Scientist: The binder covers a mostly helical surface of the nucleotide-binding protein Acel_0286 from Acidothermus cellulolyticus, where hydrophobic side chains lie among charged ones. It is an 80-residue minibinder that meets this surface with two helices.

The target sequence is: MPESSFDVVSKADRQEVDNALNQTAKKIAQRFDFKDTGAQIRWSGDLGVEIRANSADRTLAVLDVFKEMLIKRGVSLKFLDVGEPKPSGKEFRLAVTIKQGIPTETARRLITLIKDEGPRGVHAQIQGDQLRVSSKKKDDLQAVIALLKAKDLDIALQFTNYR

The starting binder is: GISLEEIEKMEEEVKKFFRRAFEEIWEYYDKKREEAMENNENPTEEVEKLRREKNKELEALNDEYDRVMKLFEELKKELQ

Backbone model:
């Protein structure tokens, strides 16, 4: 039997994040309690999000609206790497990074987990910012997926590219 | 009958009510956050809980504000 395989990825849906960001911007522009606070949310580079407001608490409030929009669109909050609000002149700025891919150290932990708790005859290898999992038995692959879904991991994983 | 000027005056009083209601929510949670910071060496979990509670209250109050303002908008449109 030829081997079967799938990929384990951690890929944020950039369009859905953009949609959530735009909804957040509209919401804070219309909210009565954000009037005259200078509240803003915008992209800062490819994976950076910058929030500004007239106080640290206001930047955190904008972040909360953004989190709610992400949840409504099915984007895991595990993709967010949130900094701390920092003063900048007369305002505060909060940087948020959208995490993409599986870091090498996390990938190694996942390989060990699969080896220790998964079925025998499964192999996993790092391929760039993702993992390839393969086995001669498709049931083994389903068991690996179930294993990874059952663990409370600090990274959002998707399973794709079934072969 | 009721005039446009009377409706606009009512609308302004409602805005004052909501402004004060929003201020009270912010003041309450600012005070609770300060208390959490003073009473805990590591207040992270309590501060996060307070933040979520504040957000639920602010969202609910904004929704109510929007609903009421929409009613005023519709009423003024009928008088035009």
């Amino acid at each position: 039997m030829p081997e079967s395989s799938f990929d384990v990825v951690s890929k944020a849906d950039r369009q859905e994040v953009d949609n959530a960001l735009n909804q957040t911007a509209k919401k804070i522009a219309q909210r009565f309690d954000f009037k005259d606070t200078g509240a803003q949310i915008r992209w800062s580079g490819d994976l950076g999000v910058e929030i500004r407001a007239n106080s640290a608490d206001r930047t955190l409030a904008v972040l909360d609206v953004f989190k709610e929009m992400l949840i409504k669109r099915g984007v895991s909050l595990k993709f967010l790497d949130v900094g701390e609000p920092k003063p900048s002149g007369k305002e505060f700025r909060l940087a948020v990074t959208i995490k993409q891919g599986i870091p090498t150290e996390t990938a190694r932990r996942l390989i060990t987990l699969i080896k220790d708790e998964g079925p025998r005859g499964v192999h996993a290898q790092i391929q760039g910012d993702q993992l390839r999992v393969s086995s001669k038995k498709k049931d083994d692959l389903q068991a690996v997926i179930a294993l990874l879904k059952a663990k409370d991991l600090d990274i959002a994983l998707q399973f794709t590219n079934y072969r | 009958g009721i005039s446009l000027e009377e409706i606009e005056k009512m609308e302004e009083e409602v805005k004052k009510f909501f402004r004060r209601a929003f201020e009270e929510i912010w003041e309450y949670y600012d005070k609770k956050r300060e208390e959490a910071m003073e009473n805990n060496e590591n207040p992270t979990e309590e501060v996060e809980k307070l933040r979520r509670e504040k957000n639920k209250e602010l969202e609910a109050l904004n929704d109510e504000y929007d609903r009421v303002m929409k009613l005023f908008e519709e009423l003024k449109k009928e008088l035009q």

How should I read the mutants?

Colleague: All the structures and outcomes here are computed by a model, not measured in an experiment. Each mutant is made from the template, meaning the best design so far, and compared with it.

Scientist: What does W26Y do, in the binder's first helix?

Colleague: It ranks far better and becomes the template. Tryptophan rests against the target's D57, R58 and A61. Tyrosine keeps those contacts and also touches and hydrogen-bonds to target D33, while binder E23 gains a salt bridge to target R58. A smaller ring tipped with a hydroxyl seems to suit a site bordered by a carboxylate.

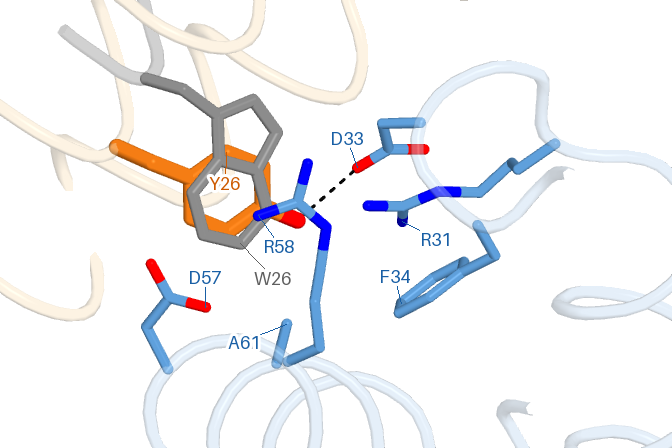
W26Y, with the old side chain in gray, the new one in orange, and target residues including D33, D57, R58 and A61 in blue. Dashes in these pictures mark polar contacts in a single prediction; the description keeps to bonds found in a majority of the models.

Scientist: And R51Y, in the second helix?

Colleague: Predicted binding is essentially unchanged, so the template stays. Arginine forms a salt bridge with target D64 but sits near the positive K67. Tyrosine lies against the target's D64, K67, I71 and L77 and hydrogen-bonds to K67. However, the binder shifts, its E23 loses the salt bridge, and its Y26 no longer packs against target D33 and D57. The gains and losses may cancel.

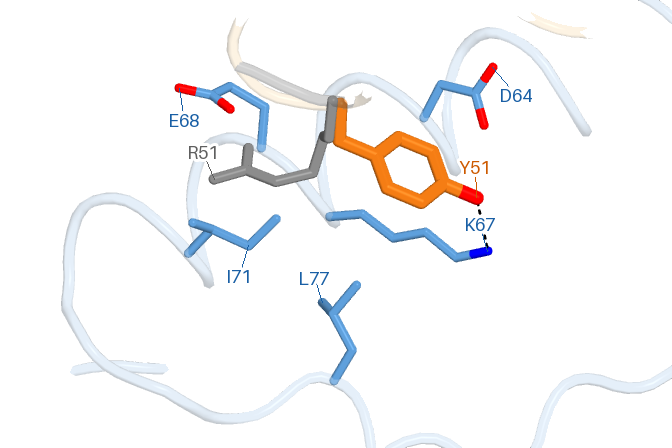
R51Y near target D64, K67, I71 and L77, with the old binder laid onto the new pose.

Scientist: What about E23D/Y65F, one mutation in each helix?

Colleague: That mutant ranks about level and is not kept. The shorter aspartate still pairs with target R58, phenylalanine meets target F32 as tyrosine does, and binder K15 also reaches F32. Both mutations preserve the main chemistry, which probably explains the tolerance.

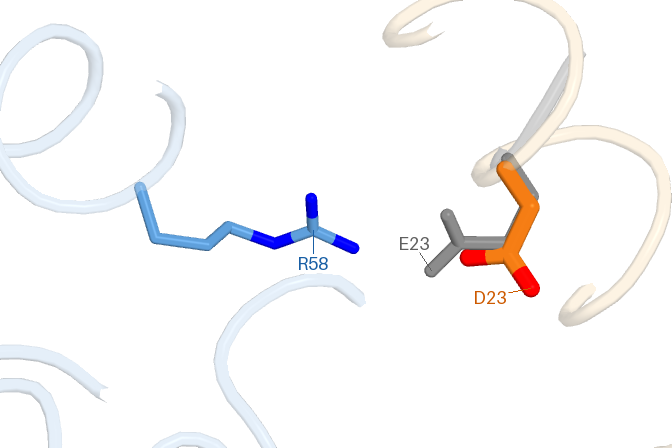
E23D beside target R58.

Scientist: How does E23H/N62H fare?

Colleague: Predicted affinity falls sharply. H23 loses the salt bridge to target R58. In the second helix, H62 retains asparagine's contact with target R31 and its hydrogen bond to the F32 backbone, but not the one to D33. Elsewhere, binder R51 switches its salt bridge from target D64 to E68, and binder E59 pairs with target K27. Either mutation could be responsible.

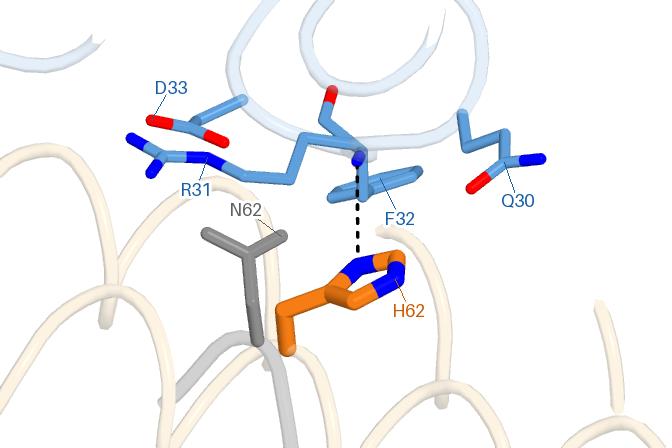
N62H with target Q30, R31, F32 and D33.

Scientist: What happens with F18T, in the first helix?

Colleague: Computed binding holds about steady, and the template keeps F18. Threonine still touches target F32, so a large aromatic ring appears unnecessary here.

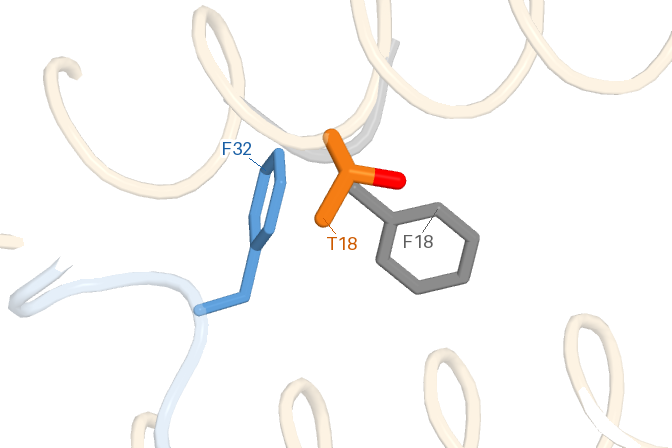
F18T beside target F32.

Scientist: And F22H/L58V?

Colleague: It scores far below the template. In the first helix, histidine contacts target F32 and D33, as phenylalanine does. In the second, leucine only grazes target R31 and D33, whereas valine sits against D33. Meanwhile, binder N62 loses its contact with target R31 and its hydrogen bond to the F32 backbone. A more polar ring at 22 or the disturbance of N62 might explain the drop, but the mutations cannot be separated.

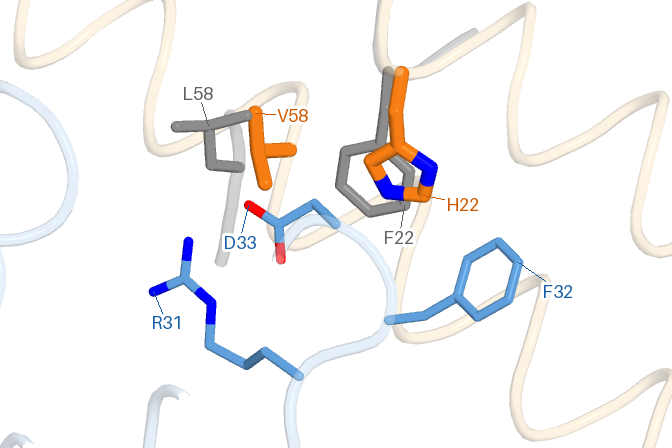
F22H/L58V with target R31, F32 and D33.

Scientist: What comes of E45A/Y65H, both in the second helix?

Colleague: The ranking hardly moves, and neither is carried forward. Position 45 has no lasting contact with the target as glutamate or alanine. H65 keeps tyrosine's contact with target F32, suggesting that this position accepts various rings.

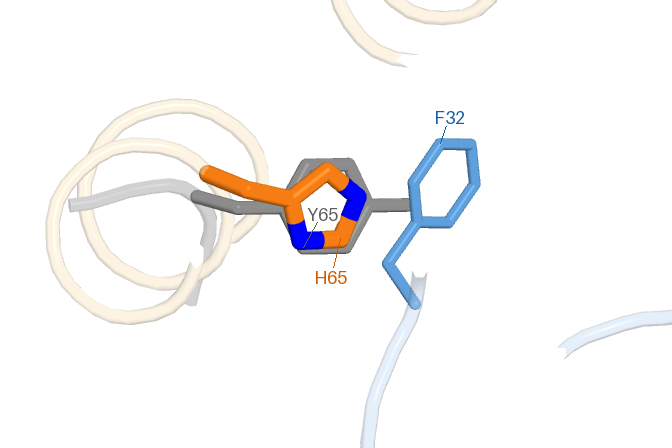
Y65H beside target F32.

Scientist: How about E23M?

Colleague: Predicted binding is reduced. Uncharged methionine cannot replace glutamate's salt bridge to target R58, and it finds no other stable contact. Since aspartate keeps that bridge and histidine loses it, negative charge looks like the useful feature at 23.

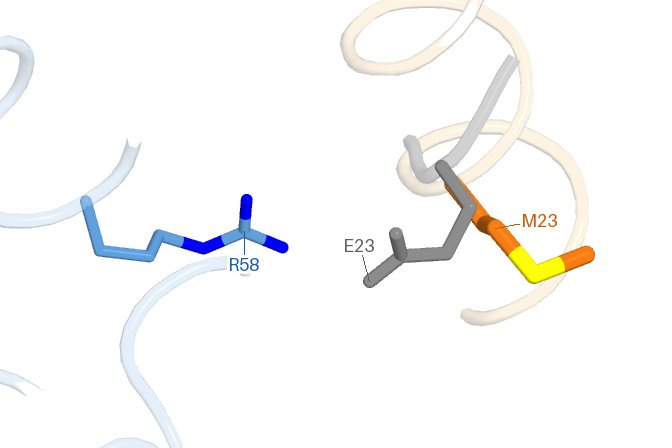
E23M beside target R58.

Scientist: What about the first-helix neighbours, F18L/R19Q?

Colleague: This mutant ranks worse. Leucine only brushes target F32, where phenylalanine packs against it, while glutamine maintains arginine's contact with that same residue. Looser packing around F32 may contribute, although position 18 tolerates threonine, and the contacts do not settle which mutation matters.

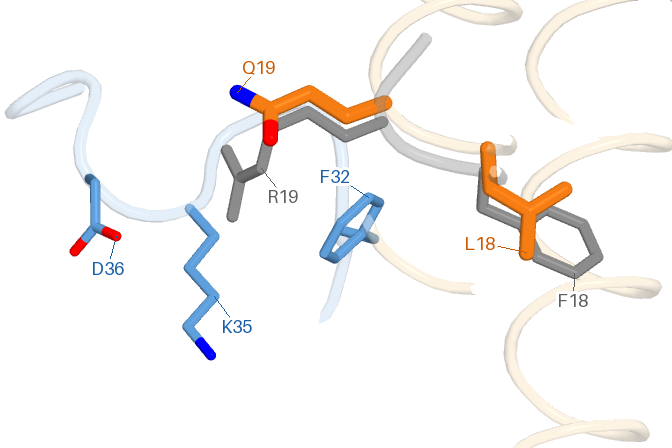
F18L/R19Q with target F32, K35 and D36.

Scientist: And L58F/N62E?

Colleague: It ranks far worse. In the template, L58 skims target R31 and D33, and N62 hydrogen-bonds to target D33 and the F32 backbone. The mutant cannot be placed reliably on the target, so its contacts are unknown. Extra bulk and a negative charge near D33 are plausible causes, but only guesses.

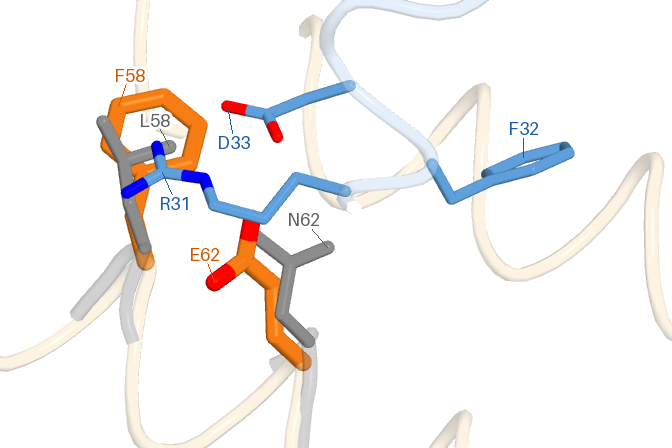
L58F/N62E laid onto the template's pose, with target R31, F32 and D33.

Scientist: What does F22R do?

Colleague: Computed binding goes down steeply. Phenylalanine lies against target F32 and D33, but with arginine no dependable binding arrangement emerges. Together with the mutant containing F22H, this suggests that position 22 prefers a hydrophobic ring to a polar or charged group.

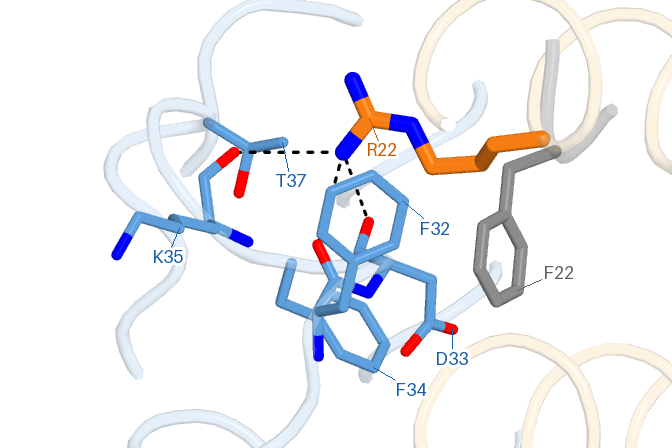
F22R with target F32, D33, F34, K35 and T37.

Scientist: How does Y29L/R51M compare?

Colleague: Predicted affinity rises, and this becomes the template, with Y26 retained. In the first helix, Y29 has no consistent contact, whereas leucine reaches target D57. Methionine gives up arginine's salt bridge to target D64, avoids the like charge near K67, and lies across L60, A61 and D64.

Binder T44 also meets target L60, and target D57 gains a salt bridge from binder R33 and a backbone hydrogen bond with binder D30. Binder F18 loses its contact with target F32. A flexible, nonpolar methionine plausibly suits the target's L60 and A61, but the credit belongs to the pair of mutations.

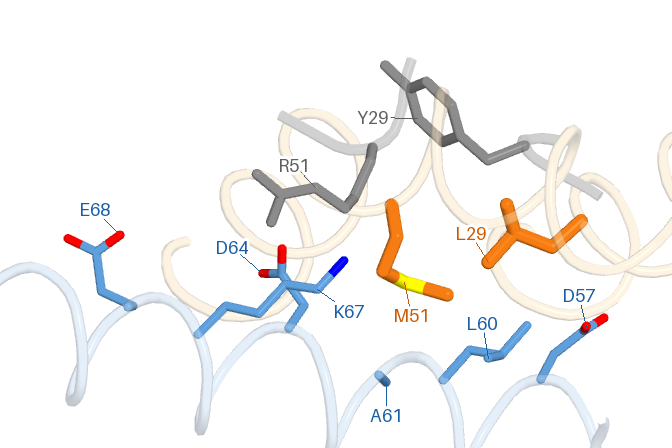
Y29L/R51M with target residues including D57, L60, A61 and D64.

Scientist: And K16A, in the first helix?

Colleague: It scores alongside the new template and is not adopted. Neither lysine nor alanine engages the target steadily, which fits the lack of effect.

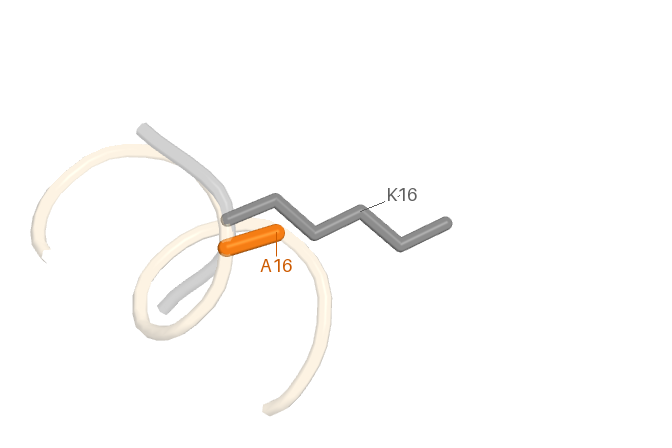
K16A, with no target residue near enough to be drawn.

Scientist: What happens with T44K/M51R, in the second helix?

Colleague: It scores below the template. Threonine nestles against the target's L60, E84 and P85 and hydrogen-bonds to E84, while lysine scarcely reaches E84 despite its opposite charge. R51 recovers the salt bridge to target D64 and still touches L60, but loses A61.

Binder F18 regains target F32. However, binder V47 leaves target L60, binder R52 loses its salt bridge to target D64, and binder N55 loses its hydrogen bond to target R31. The second helix seems to fit less well, through either mutation or both.

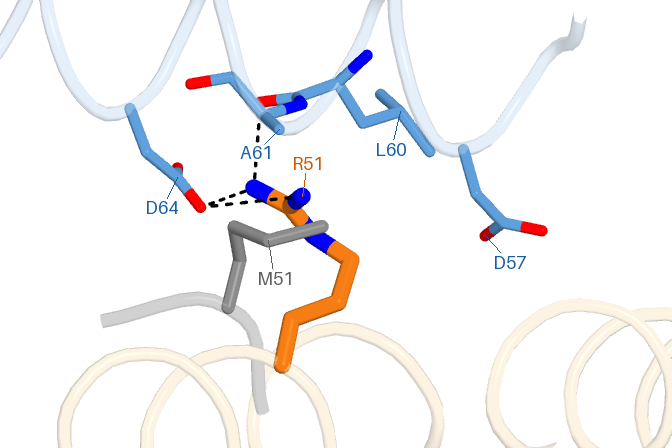
M51R with target D57, L60, A61 and D64.

Scientist: What about N62L?

Colleague: Predicted binding is greatly reduced. Leucine still touches target R31, but its hydrocarbon side chain cannot make asparagine's hydrogen bonds to D33 and the F32 backbone. Farther away, binder T44 stops packing against target E84 and P85, and binder R52 loses its bridge to target D64. Similar size is apparently not enough at 62.

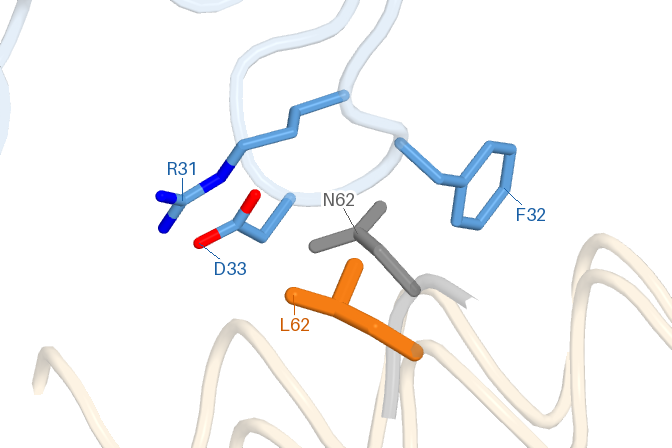
N62L with target R31, F32 and D33.

Scientist: And N62D?

Colleague: Predicted affinity falls a long way. Aspartate preserves the contact with target R31 and the modelled hydrogen bond to the F32 backbone, but loses the one to D33. Asparagine's amide can donate a hydrogen bond to that carboxylate, whereas aspartate would tend to repel it. Histidine and leucine also lose this bond, so it is probably central to what N62 contributes.

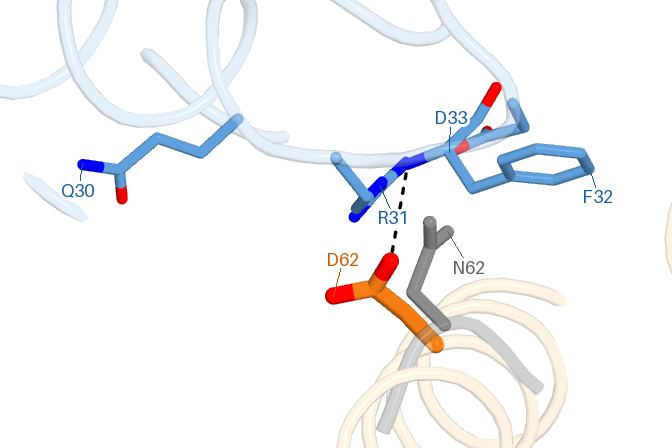
N62D with target Q30, R31, F32 and D33.

Scientist: Which design is best overall?

Colleague: The one carrying W26Y/Y29L/R51M. It ranks far better than the starting binder, and its interface is predicted with confidence.

Its sequence is: GISLEEIEKMEEEVKKFFRRAFEEIYEYLDKKREEAMENNENPTEEVEKLMREKNKELEALNDEYDRVMKLFEELKKELQ

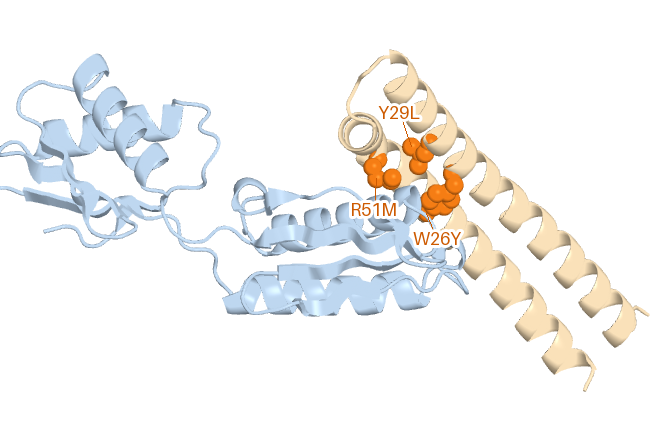
The whole final complex, with the target in pale blue, the binder in pale orange, and the side chains of W26Y/Y29L/R51M as orange spheres.

Scientist: So what does this target want from a binder?

Colleague: Around the target's F32 and D33, the predictions favor hydrophobic packing combined with hydrogen-bond donors. On the binder, that means phenylalanine at 22, tyrosine at 26 and asparagine at 62, with R19 and a ring at 65 helping to cover target F32. An acidic residue at 23 is favored opposite target R58, although that salt bridge is not among the final design's contacts.

Toward the target's D57, L60 and A61, the predictions favor the binder's nonpolar L29 and M51 as a pair, with T44 fitting against target L60, E84 and P85. Binder positions 16 and 45 appear tolerant.

The things to avoid are a charged or probably even a polar side chain at 22, losing the acid at 23, and placing positive charges at 44 and 51 together. At 62, the predictions favor keeping the amide over either a hydrophobic or an acidic replacement, however similar its shape.